The target is a putative pre-16S rRNA nuclease from Candidatus Amesbacteria.

Target sequence: MNYLGIDYGLKKTGLAIADGPLAEPLAIVDTDTVLTYLTHIIEKLGIDELVIGQPEGEIAPQVRKFADEKLTALRLPVHVVDETLSSADARRALLHTTQSRRKAGEHAVAAALILQSWLDSDRRKL

Starting binder: SPPLRMFATLSRELQLIILGAQANALKIYIPEAEIRRYQRKYADNPAKLFVVFRDTGREAERRRNQ

Structure prediction before any mutation:
Amino acid sequence: MNYLGIDYGLKKTGLAIADGPLAEPLAIVDTDTVLTYLTHIIEKLGIDELVIGQPEGEIAPQVRKFADEKLTALRLPVHVVDETLSSADARRALLHTTQSRRKAGEHAVAAALILQSWLDSDRRKL
Amino acid sequence: SPPLRMFATLSRELQLIILGAQANALKIYIPEAEIRRYQRKYADNPAKLFVVFRDTGREAERRRNQ
């Protein structure tokens, strides 16, 4: 079972993948082209299910709209990780502390942490 | 295909975050100091660091399921 993790941002979106119990960072793409990229990578890598982080703050409505309107159109199961109540939020906060200098790959690492948190906490639905 | 293109481009701090999360998922206790020692050992070949860590974890999971 292949899972794709998504850290949606206004400008950049991070992606992660898991074909077992371990998530790994995959890519960072421009958000304005993310749906085209997702359509391609879902077919190329045989993605079965999608996992997206739902943050709090100013971006929350945009992430919800993206998941509800765009991700659901891909016709795959979409799992939402509530970052306010999970270890994914704590891991994301730690990543932001280390991001004071804008390190390469940050968004893909965030996606991997989101996906890993979901894999660790919700295995019974698998 | 190379499983590690993105991981190899990460800073050492971001690599530490990923490796720590994977160790926790496998229920393998690895102290942060030991992870940092591995990062120094494979500083010139971070792709090997990730493969070694992941293969160790997959073997541990396989033994637990037997």

Every structure and binding effect described here is a computational prediction, not a measurement.

The first design swaps L to A at position 10, a binder loop residue resting against target G105 and V109. The model suggests that this leaves affinity far lower, so the starting binder remains the incumbent, the best design so far. The variant cannot be placed reliably on the target, probably because alanine is too small to fill the leucine's space.

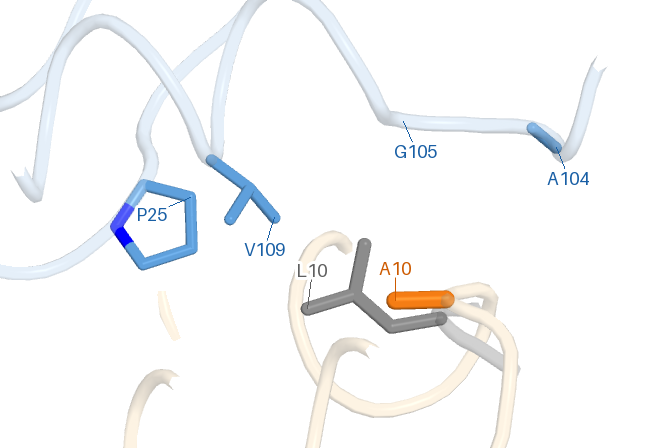
L to A at position 10, overlaid on the incumbent's pose, with the old side chain gray, the new one orange and target P25, A104, G105 and V109 blue. The close-ups each come from a single predicted structure, whose polar contacts are dashed; the description keeps to bonds found in a majority of the models.

The next swap is E to L at position 61, in helix 4, where the glutamate has no lasting target contact. The predicted verdict is a gain, and this design becomes the incumbent. The leucine has no lasting contact either, although binder P3 now meets target L26. The contacts do not clearly explain the gain.

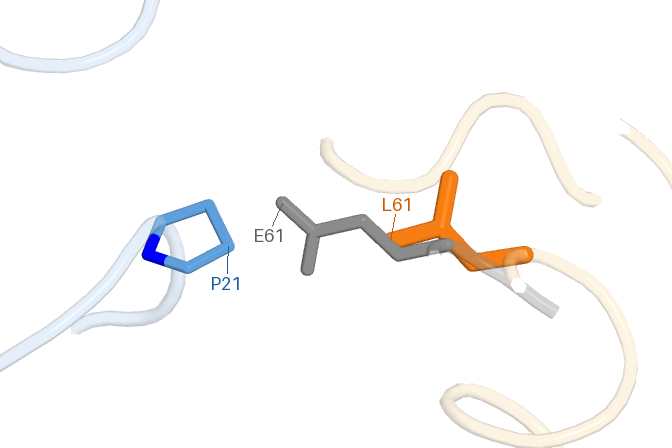
E to L at position 61, with target P21.

Here L to E at position 14 is examined, replacing a helix 2 leucine that touches target G105, E106 and V109. Predicted binding is diminished. The glutamate keeps G105 and V109 but trades E106 for target K103. A negative charge may sit poorly beside acidic E106 and nonpolar V109.

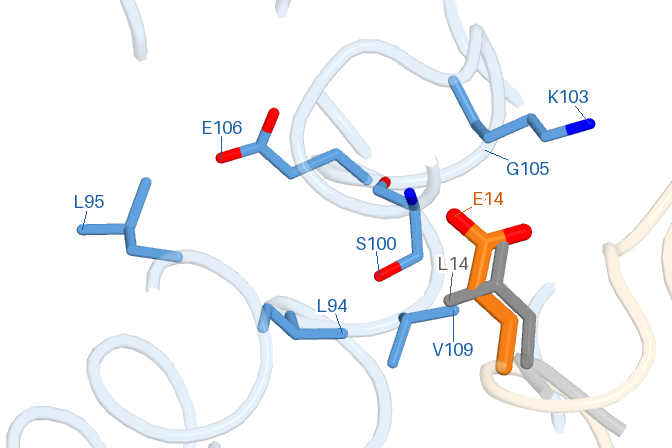
L to E at position 14, with target residues including K103, G105, E106 and V109.

Binder A21, in helix 2, grazes target R91, L113 and Q116. If A to E at position 21 is applied, binding is expected to fall sharply. The glutamate presses against L113 and Q116 but lies near target D120, which likely repels it. Binder P3 also loses target L26.

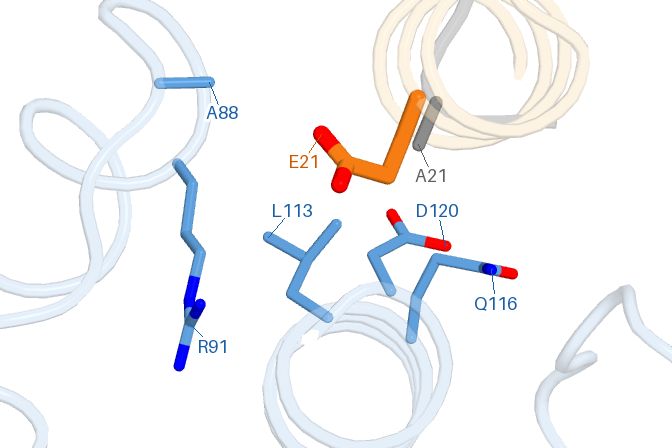
A to E at position 21, with target A88, R91, L113, Q116 and D120.

Swapping L to W at position 14 enlarges the side chain facing target G105, E106 and V109. Modelled affinity ends up lower than the incumbent's. The tryptophan touches target A93, E106 and V109 and hydrogen bonds to E106, but leaves G105. Its new contacts apparently do not make up for leucine's fit.

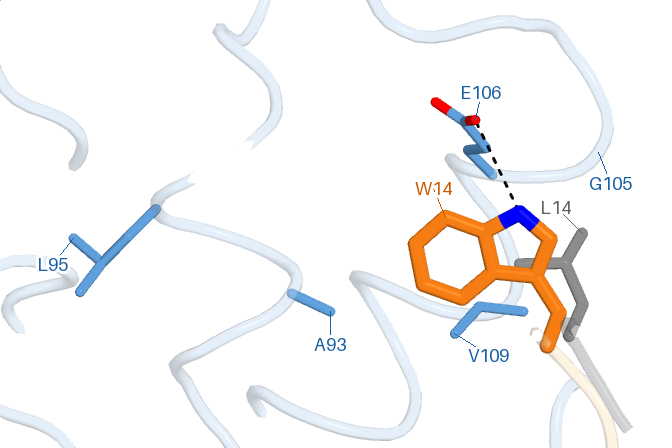
L to W at position 14, with target A93, L95, G105, E106 and V109.

Another design swaps L to F at position 10, over target G105 and V109. The computed verdict is a loss. The ring keeps both contacts and reaches target P25, but binder I18 loses V109 and binder F50 loses target E24. The extra bulk may displace other parts of the interface.

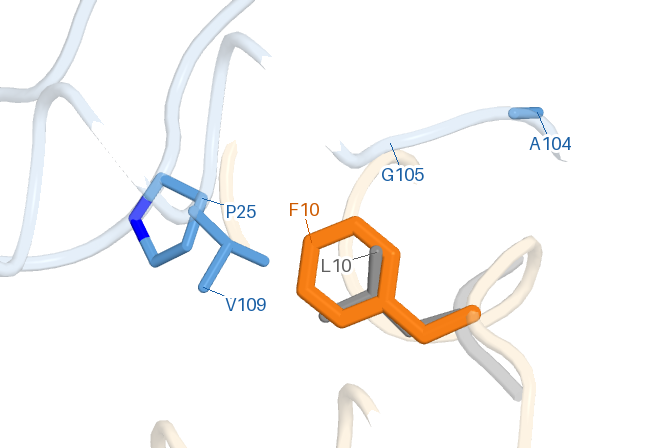
L to F at position 10, with target P25, A104, G105 and V109.

Next, L to D at position 10 is examined, at the same contact with target G105 and V109. Predicted binding is greatly diminished. No dependable pose emerges, consistent with the cost of burying a short, charged side chain against a nonpolar patch.

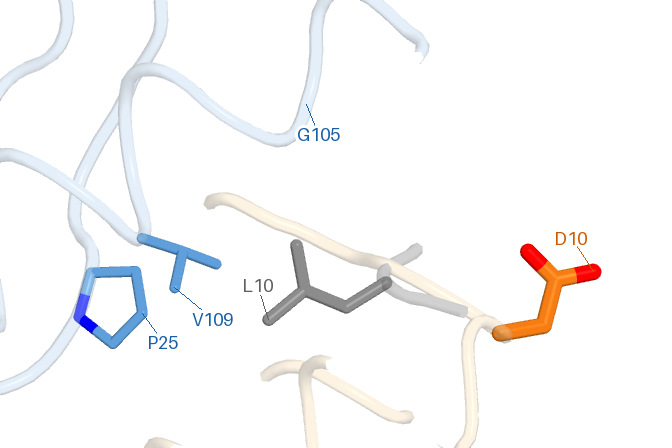
L to D at position 10, with target P25, G105 and V109.

Binder P3, in helix 1, lies against target E24 and L26. If P to F at position 3 is applied, binding is predicted to drop steeply. The binder's placement becomes uncertain. The aromatic ring may be too large here, or proline's rigidity may help shape the start of the helix.

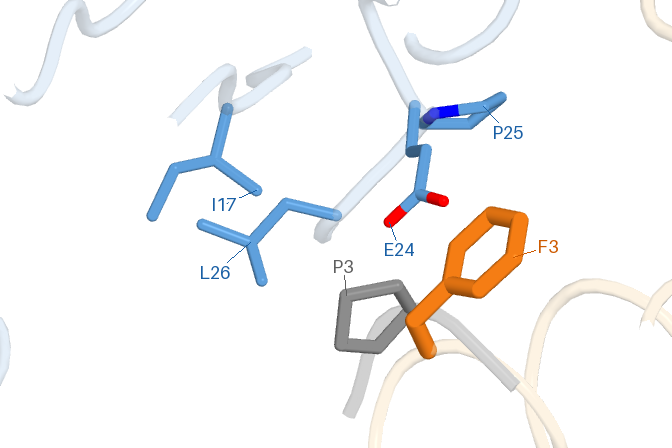
P to F at position 3, overlaid on the incumbent's pose, with target I17, E24, P25 and L26.

Swapping P to R at position 2 replaces a proline that only brushes target L26. The model suggests that this lowers affinity. The arginine skims target I17 and binder R54 gains target L22, but binder P3 loses target E24 and L26. A positive charge may be unwelcome near target K44.

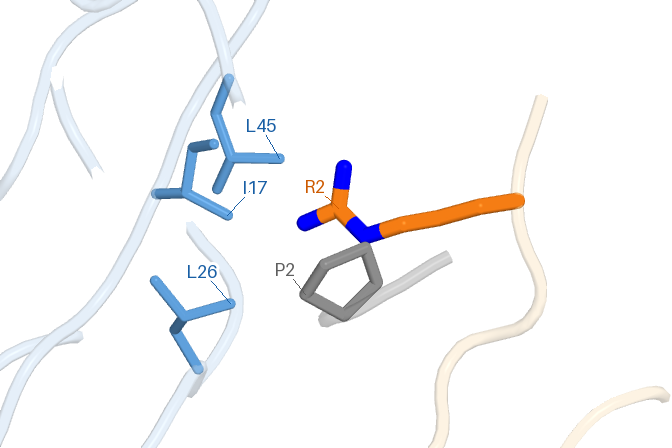
P to R at position 2, with the old binder overlaid on the new pose beside target I17, L26 and L45.

The following design swaps M to S at position 6, where the methionine spans target P25, L26, A27, I28 and A108. The predicted verdict is a heavy loss. The model finds no convincing pose, suggesting that the long nonpolar side chain is an anchor that small, polar serine cannot replace.

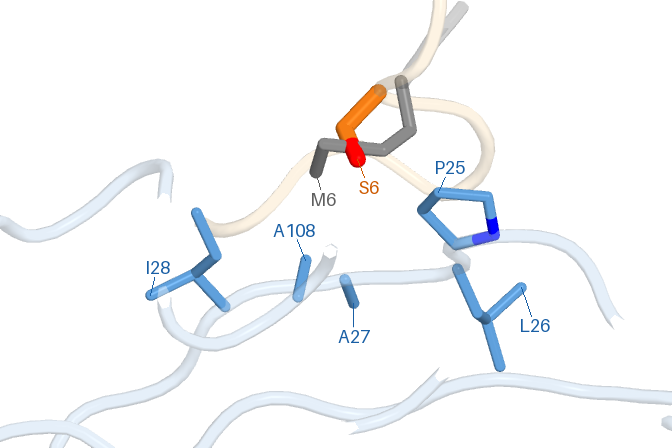
M to S at position 6, with target P25, L26, A27, I28 and A108.

Here P to E at position 2 is examined, again replacing the proline at the edge of target L26. Predicted binding is greatly enhanced, and this design becomes the incumbent, retaining binder L61. The glutamate forms a salt bridge with target K44, a charge pairing that would explain why it differs from arginine. Elsewhere, binder Y29 meets target P21 and hydrogen bonds to target R123, binder F50 gains target P25, and binder L14 loses target G105.

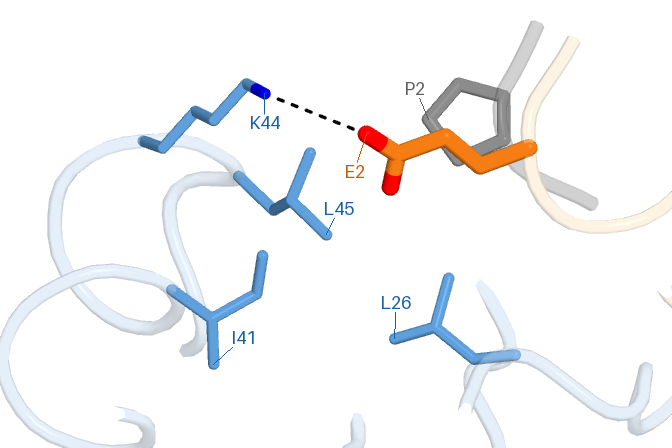
P to E at position 2, with target L26, I41, K44 and L45.

In this incumbent, binder L61 rests on target G20 and P21. If L to E at position 61 restores the original residue, binding is expected to go far down. The glutamate has no persistent contact, binder Y29 loses target P21 and R123, and binder F50 loses target P25. A nonpolar residue here probably helps seat the binder against the target loop.

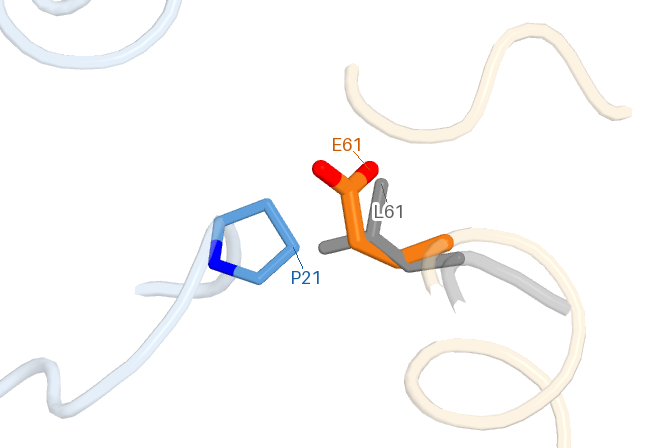
L to E at position 61, with the old binder overlaid on the new pose beside target P21.

Swapping Q to W at position 22 replaces a helix 2 glutamine that touches target L22 and hydrogen bonds to the backbone of target A23. The model puts affinity far lower. Tryptophan keeps both interactions and binder L14 regains target G105, yet binder Y29 loses target P21 and R123, and binder F50 loses target P25. Accommodating the large ring may shift the binder.

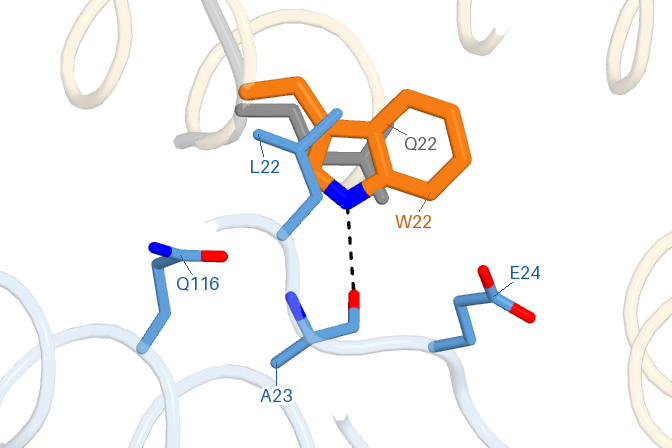
Q to W at position 22, with target L22, A23, E24 and Q116.

The next design swaps L to I at position 61, against target G20 and P21. The computed verdict is neutral, and the incumbent stays. Isoleucine touches target P21 and L126, while target R123 gains a contact with binder I28 and loses its hydrogen bond to binder Y29. Either branched nonpolar residue seems able to cover P21.

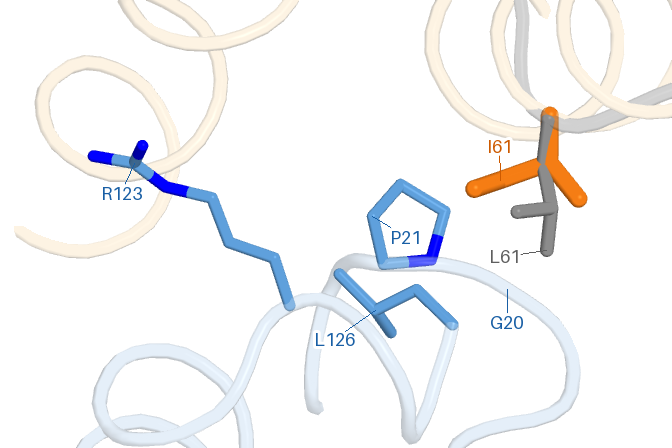
L to I at position 61, with target G20, P21, R123 and L126.

Here Y to M at position 29 is examined, removing a tyrosine that touches target P21 and hydrogen bonds to target R123. Predicted binding is essentially unaffected, and the swap is not kept. Methionine preserves the P21 contact, and binder L61 gains target L126. The hydrogen bond appears dispensable.

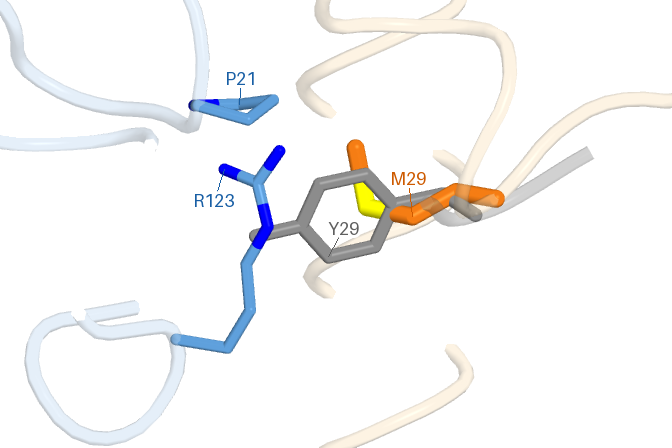
Y to M at position 29, with target P21 and R123.

Binder L10 still covers target G105 and V109. If L to V at position 10 is applied, binding is expected to stay about flat, and leucine is retained. Valine holds both contacts. Together with the alanine, aspartate and phenylalanine results, this suggests a site suited to a medium-sized aliphatic side chain.

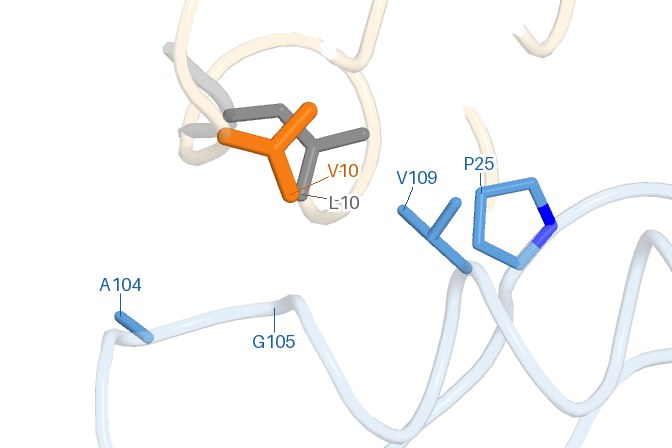
L to V at position 10, with target P25, A104, G105 and V109.

Swapping F to M at position 53 alters a helix 4 residue in glancing contact with target L22. The model leaves affinity roughly where it was, and the incumbent stands. Methionine meets L22 just as lightly, so this contact probably contributes little.

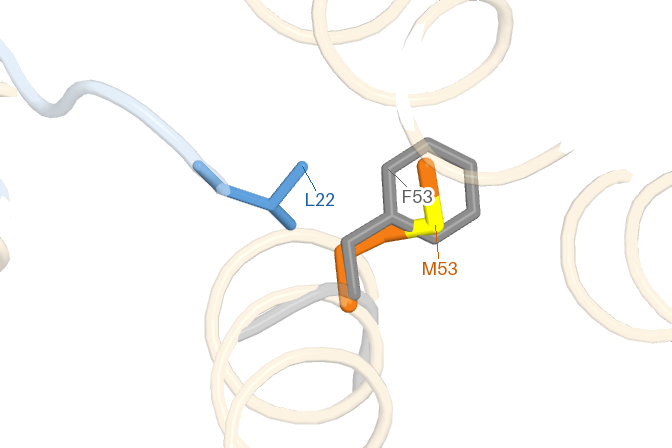
F to M at position 53, with target L22.

Another design swaps A to E at position 33, in helix 3, where alanine makes no consistent target contact. The predicted verdict is neutral, and alanine stays. The glutamate also remains off the interface, which likely explains why its charge is tolerated.

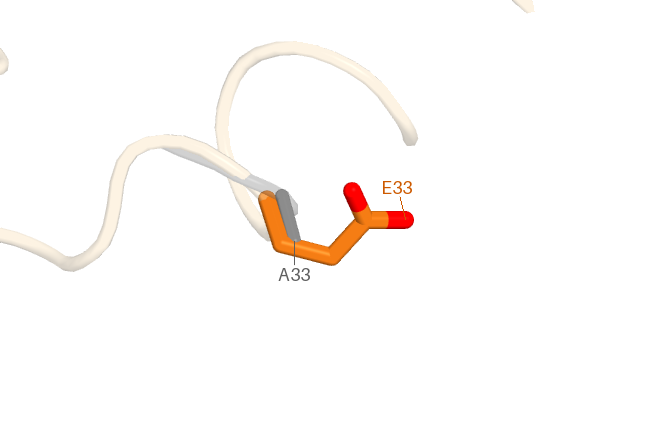
A to E at position 33, with no target residue near enough to draw.

Here F to D at position 50 is examined, replacing a helix 4 ring that lies on target E24 and P25. Predicted binding is strongly diminished. The aspartate holds neither contact, and binder Y29 loses target P21 and R123. Binder M6 trades target A27 for I28, and binder R58 meets target L22. Losing the ring and placing an acid near E24 may both contribute.

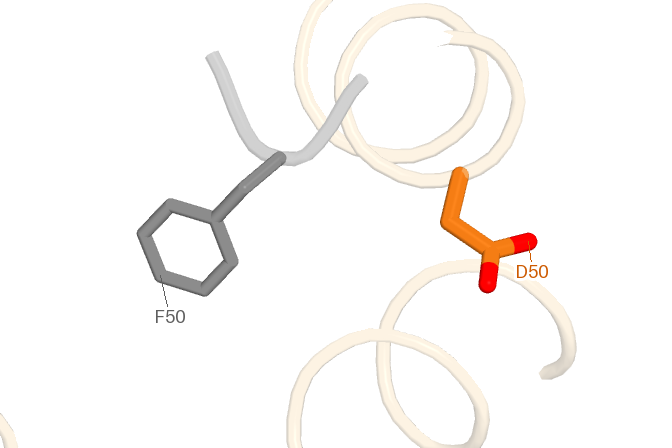
F to D at position 50, with the old binder overlaid on the new pose and no target residue near enough to draw.

The best design overall carries E to L at position 61 and P to E at position 2, and is predicted to bind far better than the starting binder.

Final binder: SEPLRMFATLSRELQLIILGAQANALKIYIPEAEIRRYQRKYADNPAKLFVVFRDTGREALRRRNQ

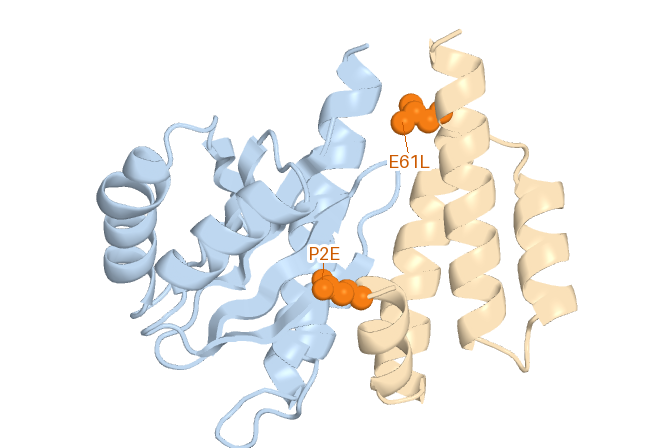
The final complex, with the target pale blue, the binder pale orange and the changed side chains at positions 2 and 61 as orange spheres.

The predictions favor a closely fitted, mostly nonpolar interface with an acidic residue at binder position 2 to pair with target K44. Along the target strand from E24 to A27, they favor compact proline at position 3, long nonpolar methionine at 6 and aromatic phenylalanine at 50, although each is compared with only one alternative. Over target V109, they favor leucine or valine at 10 and leucine at 14. Around target P21, leucine or isoleucine suits position 61 and tyrosine or methionine suits 29, while glutamine at 22 reaches the backbone of target A23 without excess bulk.

The predictions disfavor arginine at position 2, small side chains at 6 and 10, bulky aromatics at 3, 10, 14 and 22, and acids at 10, 14, 21, 50 and 61. They reward added negative charge where it forms a salt bridge, tolerate it off the interface at 33, and penalize it against nonpolar patches or beside target D120.